Researcher: The target is an Lrp/AsnC family transcriptional regulator from Nocardiopsis.

Target sequence: MSQPIELDSVDRKILRALQKNARVTNKELAEISGVAASTCLSRVKRLRETGVIQGFSAVVDEEKLGRPVEAFLAVRMNPHRQALVEPFIRHTLMRPEVREICHLTGPDDFLVRVSAESVGALQTLVLEHFAARNEVAFVHTNLIFQKWRGGPADPAAPGA

Starting binder: MFKKKFSEKEKKEIRKEMKLIEKAYNLIEKAKKRNDYPYVKKVNETFTKFSDKLFEKVKKMLR

A model of the two together, with the target as the first chain:
């Protein structure tokens, strides 16, 4: 159904460089991509305006921020209805412990990545903000022992 | 701890289970530091059992 946005070689080089280091300068991008710095500026602007670049953010170490306990919460809804799903997602995203929420095809309905200051705080989160919701039938807590971030995303080949 | 007012019996049960979960977590962390991953897996089964049990108990209390 969906198709990748058409990107040229300059766009691809810029995207790879920015995914490795968002503080790369336009001069550095020009050297990497082989075009003028002003062209790099306009290309980055276009990539943001089209939504290819959704934003820039710092990648942080949750443990050094005092949230060393990380987990995936596997959530099962009952009932699983759109009218309940949207408020559940919205309310869940309001929690400062929540890093990410994914709606799944099953058997669990959501996978929620969280970070907490302690295992006690993690359990309090689960009980007060998941168990307390009538539409949440079950939460299985999977502790994250280690995680690694993948490399830069390259655009997929058409038809892949 | 929670917005809903639990009885003192219920609060005591929750605290007891939370302590068991914390003990299992601490064992997991110690085993992880010494790279004893088979033991991490074994203790994680205990952590999961207590975590799942506490969730179910609290759901029942909230009914």
């Amino acid at each position: 159904m969906s198709q990748p946005i058409e990107l040229d070689s300059v766009d691809r080089k810029i995207l790879r460089a920015l995914q490795k280091n968002a503080r790369v300068t336009n001069k550095e991008l020009a050297e990497i991509s082989g075009v003028a710095a002003s062209t790099c500026l306009s290309r980055v602007k276009r990539l943001r305006e089209t939504g290819v670049i959704q934003g820039f953010s710092a990648v942080v170490d949750e443990e050094k921020l005092g949230r060393p306990v990380e987990a995936f919460l596997a959530v099962r809804m009952n009932p699983h209805r759109q009218a309940l799903v949207e408020p559940f997602i919205r309310h869940t995203l309001m929690r400062p412990e929540v890093r990410e929420i994914c709606h799944l095809t099953g058997p669990d309905d959501f996978l929620v990545r969280v970070s907490a200051e302690s295992v006690g705080a993690l359990q309090t989160l689960v009980l007060e903000h998941f168990a307390a919701r009538n539409e949440v039938a079950f939460v299985h807590t999977n502790l994250i022992f280690q995680k690694w971030r993948g490399g830069p995303a390259d655009p997929a080949a058409p038809g892949a | 701890m929670f917005k809903k007012k639990f009885s003192e019996k219920e609060k005591k049960e929750i605290r007891k289970e939370m302590k068991l979960i914390e003990k299992a977590y601490n064992l997991i962390e110690k085993a992880k530091k010494r790279n004893d991953y088979p033991y991490v897996k074994k203790v994680n089964e205990t952590f999961t059992k207590f975590s799942d049990k506490l969730f179910e108990k609290v759901k029942k209390m909230l009914r």

Modeller: All structures and binding outcomes here are computed predictions, not experimental measurements.

Researcher: What does p.Asp52Tyr do in the binder's second helix?

Modeller: It is computed to be unfavorable. Aspartate hydrogen-bonds to the target's His140 and rests against Phe138. Tyrosine keeps only the Phe138 contact, so the missing bond may be the cost. The starting binder remains the parent, the best design so far.

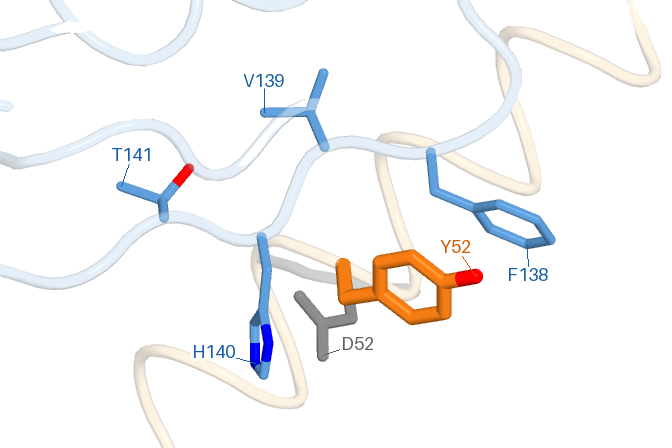
The p.Asp52Tyr swap near Phe138 and His140, with the old side chain gray, the new one orange and target residues blue. Here and below, any dashes link polar atoms that lie close in one sampled model; the text goes by what most predictions agree on, which may be fewer bonds.

Researcher: What about p.Met18His, p.Ile28Leu and p.Phe55Asp together?

Modeller: This candidate is computed to be strongly unfavorable, with no reliable placement on the target. The parent's Met18 and Ile28 only graze the surface, while its Phe55 nestles among the target's Val126, Ala131, Ala137, Phe138 and Val139. A charge in that nonpolar patch is suspect, though the swaps aren't separated here.

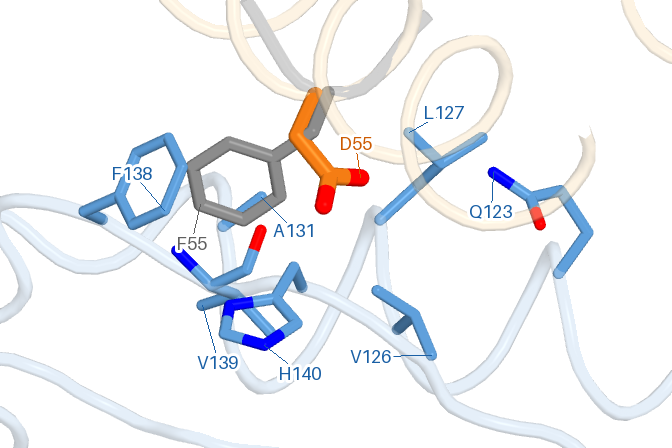
The p.Phe55Asp swap among target Val126, Ala131 and Val139.

Researcher: And p.Glu22Gln, in the first helix?

Modeller: It is computed to be neutral, so the parent stays. Both side chains lie against the target's Val119, suggesting that this contact doesn't need the charge.

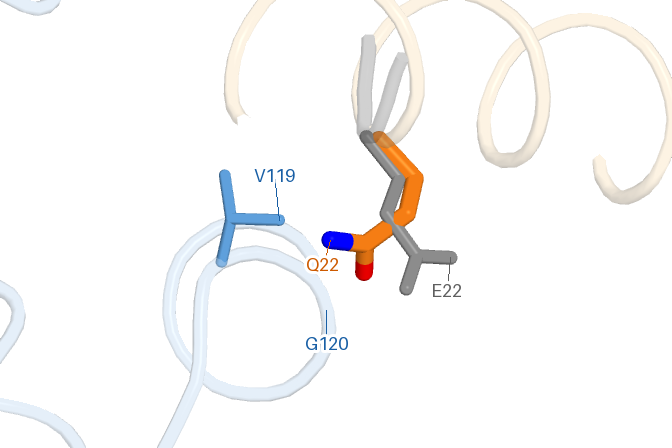
The p.Glu22Gln swap beside target Val119 and Gly120.

Researcher: How do p.Phe2Val, p.Lys49Asn and p.Asp52Glu fare?

Modeller: Together they are computed to be unfavorable. Glutamate preserves the bond to the target's His140, and binder position 49 makes no lasting contact either way. In the binder's opening loop, valine loses phenylalanine's hold on the target's Leu127 and Glu128, one possible cause.

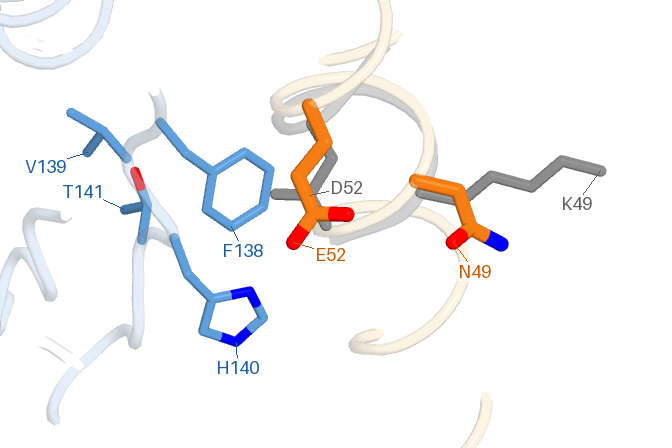
The p.Asp52Glu and p.Lys49Asn swaps, with target Phe138 and His140.

Researcher: What happens with p.Tyr25Leu?

Modeller: That swap alone is computed to be strongly unfavorable. Tyrosine reaches from the first helix to the target's Val69, Val119 and Leu143; with leucine, the binder's position becomes uncertain. Leucine is also hydrophobic, so the ring's reach or shape probably matters.

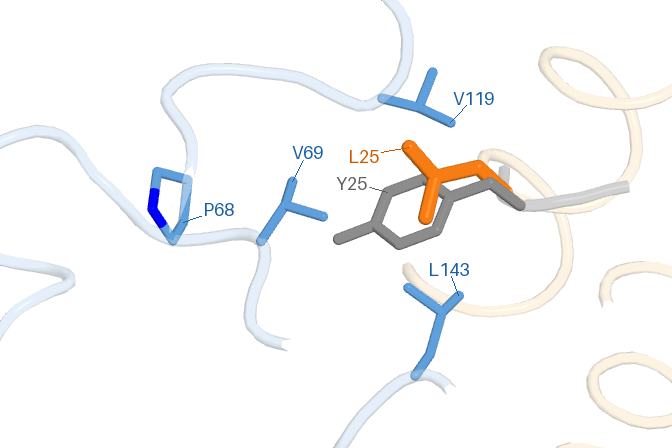
The p.Tyr25Leu swap facing target Val69, Val119 and Leu143.

Researcher: And p.Glu56Asp, in the second helix?

Modeller: The effect is computed to be negligible, and the parent stands. The shorter acid no longer reaches the target's Phe138, a contact that seems dispensable.

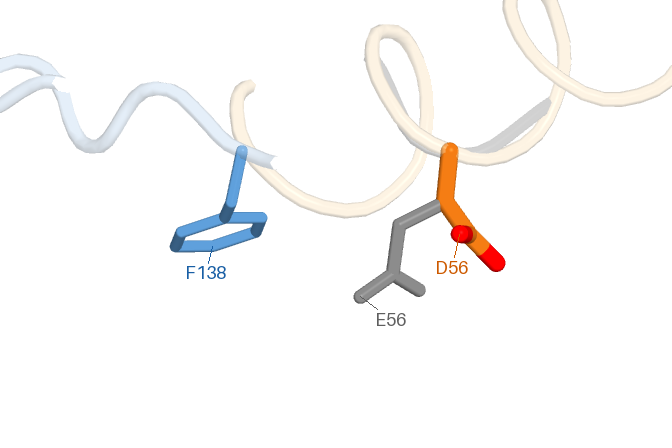
The p.Glu56Asp swap near target Phe138.

Researcher: What about p.Ile21Gln, p.Phe47Val and p.Phe55Trp?

Modeller: The trio is computed to be highly unfavorable, and no dependable complex emerges. In the parent, Ile21 meets the target's Gln123, and Phe47 covers its Val119, Thr141 and Leu143. Added polarity at 21, lost bulk at 47 or crowding at 55 could each contribute.

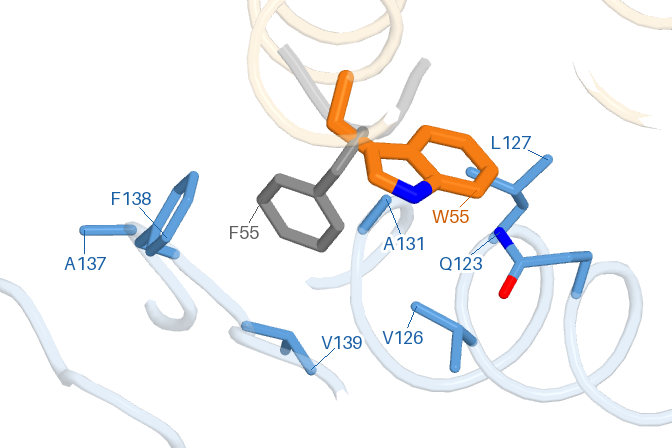
The p.Phe55Trp variant overlaid on the parent's pose, near target Val126, Ala131 and Phe138.

Researcher: How does p.Lys3His compare?

Modeller: It is computed to make little difference and isn't kept. Neither residue at this loop position stays in touch with the target.

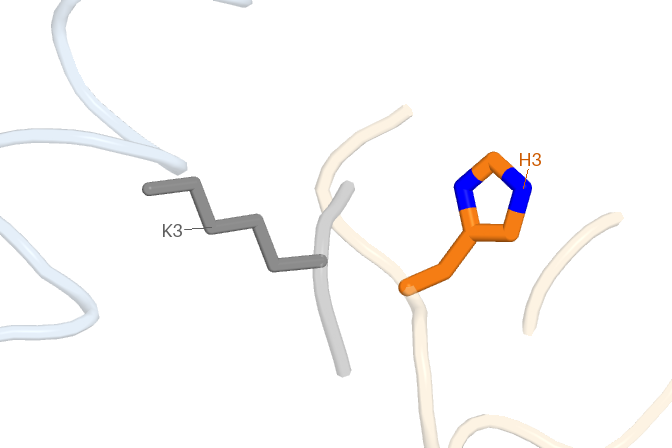
The p.Lys3His swap, with the old binder overlaid on the new pose and no target residue close enough to draw.

Researcher: What does p.Met18Arg do?

Modeller: This candidate is computed to be favorable and becomes the parent. Methionine merely brushes the target's Gly120, Gln123 and Thr124. Arginine, long and rich in donors, reaches from the first helix to hydrogen-bond with Gly120's backbone, Gln123 and Thr124. That apparently outweighs the binder's Ser51 losing its bond to Gln123.

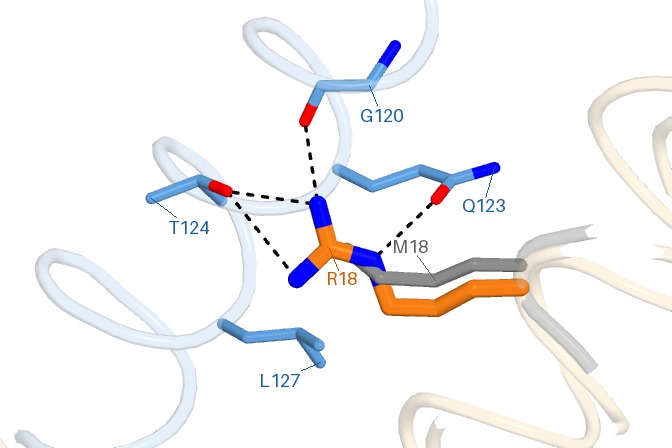
The p.Met18Arg swap beside target Gly120, Gln123 and Thr124.

Researcher: And p.Asp52Tyr on this parent?

Modeller: Again it is computed to be unfavorable. Tyrosine now touches both Phe138 and His140 on the target but loses aspartate's hydrogen bond, for which ring contact seems a poor substitute.

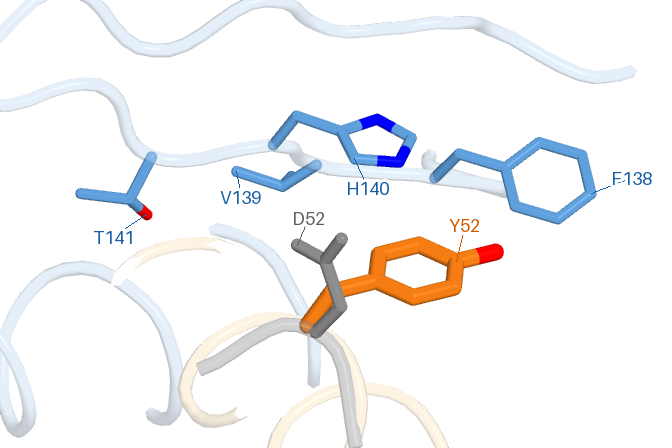
The p.Asp52Tyr swap alongside target Phe138 and His140.

Researcher: What about p.Phe55Val?

Modeller: It is computed to be roughly neutral, so phenylalanine stays. The parent's ring spans the target's Val126, Phe130, Ala131 and Ala137 through Val139, whereas valine retains only Phe138. The contacts don't explain why so much can be given up.

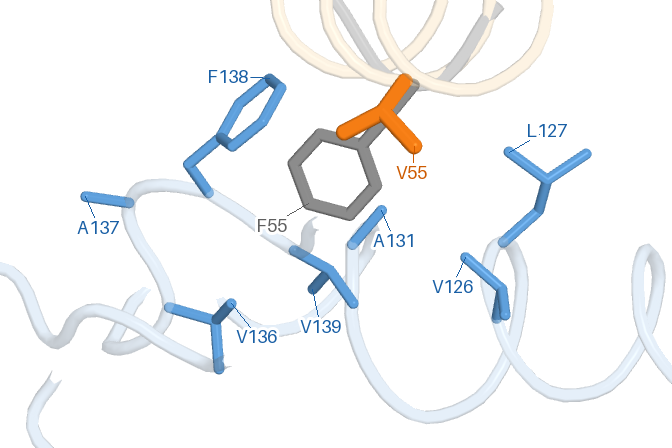
The p.Phe55Val swap near target Val126, Ala131 and Phe138.

Researcher: How about p.Glu22Lys, p.Tyr25Asp and p.Phe55Asn?

Modeller: The combination is computed to be strongly unfavorable, without a credible bound arrangement. It reverses a charge beside the target's Val119 and replaces aromatic rings with small polar groups at nonpolar sites. Losing the binder's Tyr25 might suffice, but blame can't be assigned.

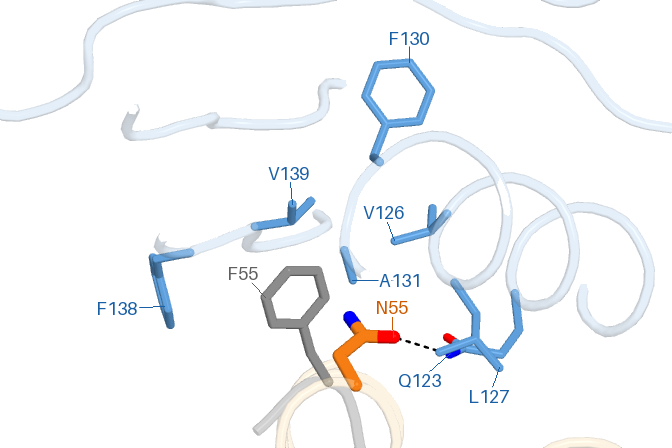
The p.Phe55Asn swap among target Val126, Phe130 and Val139.

Researcher: And p.Leu54Val, p.Phe55Gln and p.Val58Glu?

Modeller: These are computed to be highly unfavorable together, leaving the docking unresolved. The parent's Leu54 and Val58 both lean on the target's Leu127. Shortening one, charging the other and making position 55 polar plausibly spoils this hydrophobic face of the second helix.

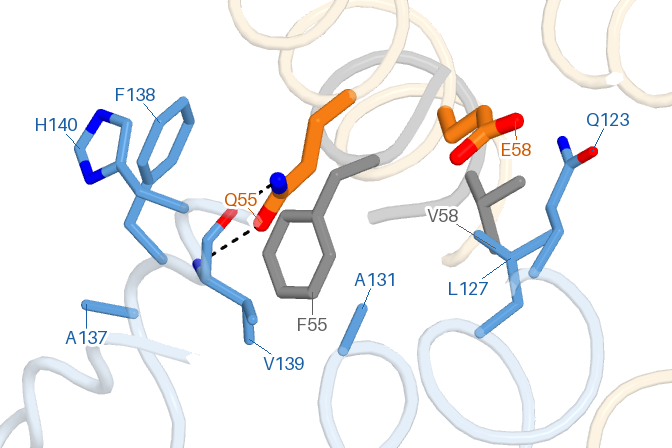
The p.Phe55Gln and p.Val58Glu swaps near target Leu127 and Ala131.

Researcher: What does p.Phe55Tyr give?

Modeller: A candidate computed to be unfavorable. Tyrosine keeps the target's Val126 and Val139, adds Leu127 and hydrogen-bonds to Thr141, but leaves Phe130, Ala131, Ala137 and Phe138. Since valine sheds contacts without penalty, accommodating the polar hydroxyl may be the real cost.

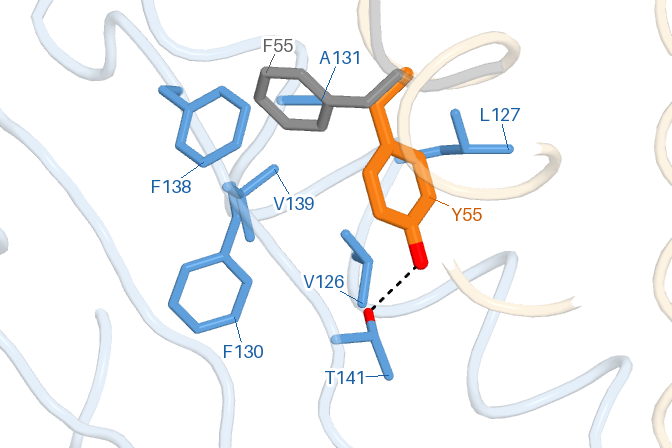
The p.Phe55Tyr swap with target Val126, Leu127, Val139 and Thr141.

Researcher: What about p.Phe2Tyr, p.Arg18Lys and p.Phe55Leu?

Modeller: This set is computed to be strongly unfavorable, and its binding position is unclear. The parent's Phe2 touches the target's Leu127, Glu128 and Ala132, and lysine may not reproduce the hydrogen bonds of its Arg18. The swaps all look conservative, and the contacts don't single one out.

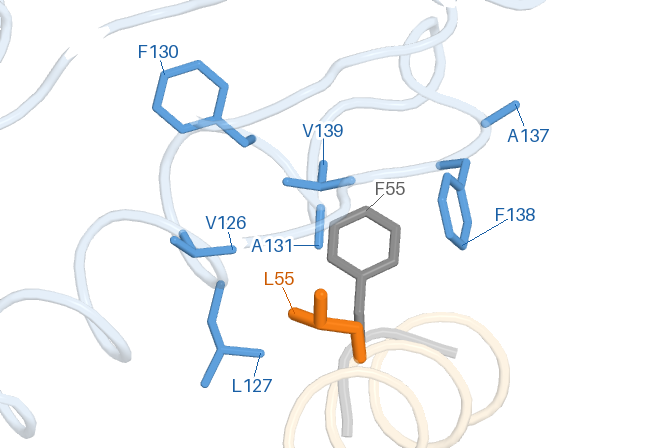
The p.Phe55Leu swap near target Val126, Phe130 and Phe138.

Researcher: And p.Phe2Ala, p.Leu54Met and p.Lys59Leu?

Modeller: Their joint effect is computed to be strongly unfavorable. Methionine keeps the target's Leu127 and adds Gln123, but alanine loses the loop's contacts. Near the second helix's end, lysine hydrogen-bonds to the backbone of the target's Ala131, Arg133 and Val136, which leucine's side chain cannot do. Either loss could matter.

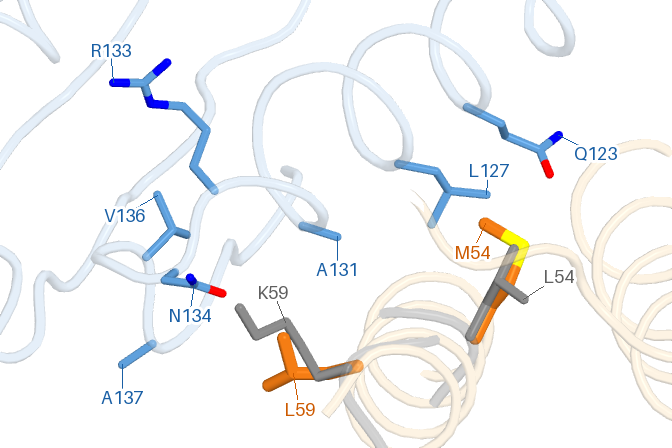
The p.Lys59Leu and p.Leu54Met swaps with target Leu127, Ala131, Arg133 and Val136.

Researcher: What does p.Phe55Asp do alone?

Modeller: It is computed to be strongly unfavorable. Of the ring's target partners, aspartate keeps only Ala131 and Val139. Given valine's tolerance, burying a charge is a likelier problem than smaller size.

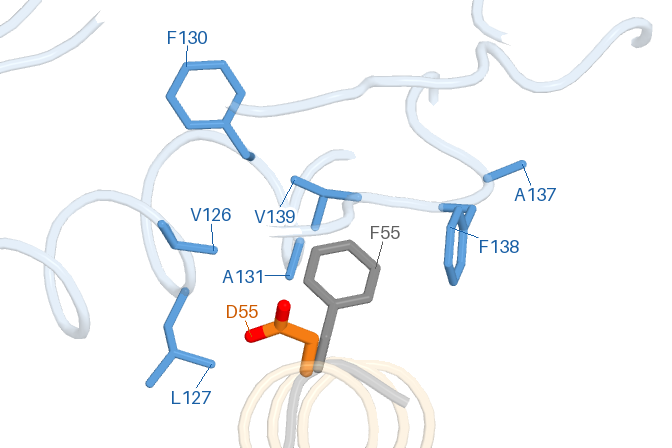
The p.Phe55Asp swap beside target Ala131 and Val139.

Researcher: How do p.Lys3Met, p.Tyr37Leu and p.Ser51Phe fare?

Modeller: They are computed to be favorable, and all pass into the new parent. Position 3 remains away from the target. In the second helix, Leu37 meets the target's Phe145, where tyrosine only skimmed Gln146. Phe51 replaces an unengaged serine and settles against the target's Leu122, Gln123, Val126 and Thr141. Added nonpolar burial could explain the gain, though no swap is isolated.

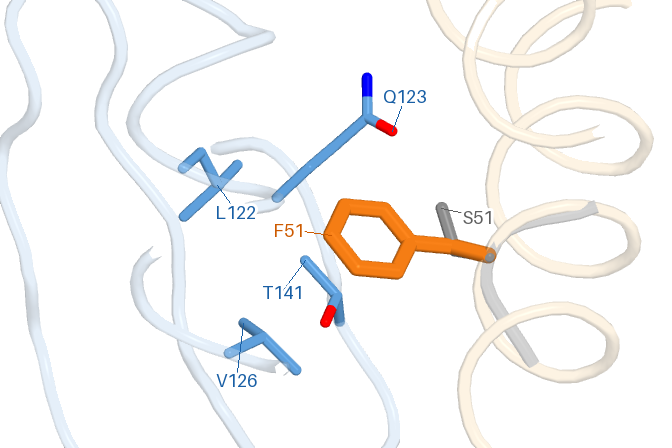
The p.Ser51Phe swap among target Leu122, Gln123, Val126 and Thr141.

Researcher: And p.Phe2Val, p.Ile21Val and p.Glu22Gln?

Modeller: This candidate is computed to be unfavorable and isn't kept. Val21 and Gln22 preserve contact with the target's Gln123 and Val119, respectively, while Val2 keeps Glu128 but loses Leu127. As p.Glu22Gln alone is neutral in the starting binder, the smaller side chains are likelier causes.

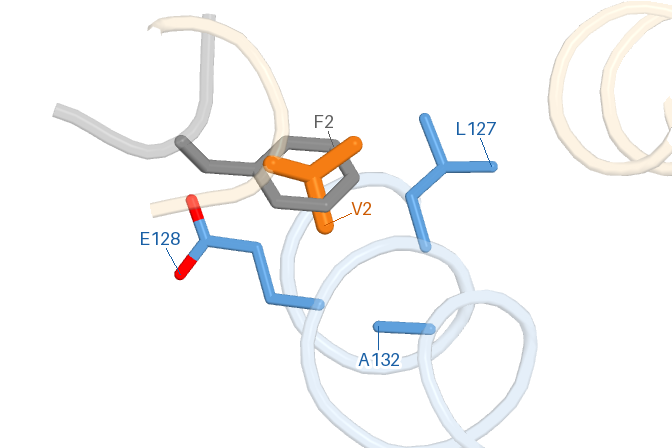
The p.Phe2Val swap near target Leu127, Glu128 and Ala132.

Researcher: Which design is best overall?

Modeller: The one carrying p.Lys3Met, p.Met18Arg, p.Tyr37Leu and p.Ser51Phe. It is predicted to bind better than the starting binder, with a confidently modelled interface.

Final binder: MFMKKFSEKEKKEIRKERKLIEKAYNLIEKAKKRNDLPYVKKVNETFTKFFDKLFEKVKKMLR

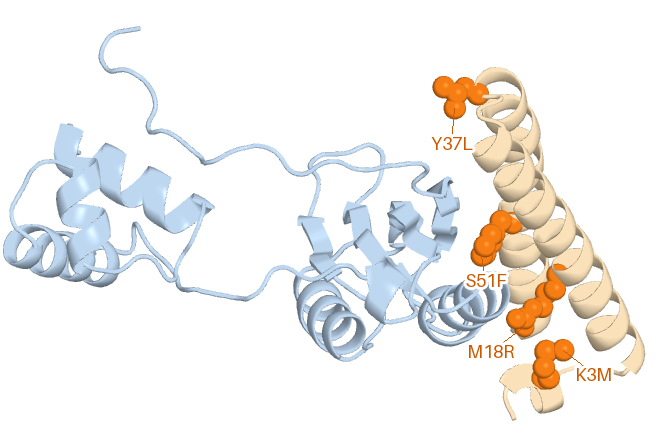
The final complex, with the target pale blue, the binder pale orange and side chains that differ from the start as orange spheres.

Researcher: What does this target want from a binder?

Modeller: The predictions favor a hydrophobic face with well-placed hydrogen bonds around it. Binder Tyr25 should keep its ring against the target's Val69, Val119 and Leu143. Position 55 suits phenylalanine and tolerates valine, but disfavors tyrosine and especially aspartate. Arginine at 18 suits the target's Gly120, Gln123 and Thr124, and aspartate at 52 outperforms tyrosine beside its His140.

Less certainly, because the evidence comes from combined swaps, they favor phenylalanines at binder positions 2, 47 and 51, nonpolar residues at 21, 37, 54 and 58, and Lys59 bonding to the target's backbone. Positions 3, 22 and 56 tolerate the single swaps tried. Avoid shrinking Tyr25, giving up the hydrogen bond to the target's His140, or putting polar groups into the patch around its Val126 and Val139.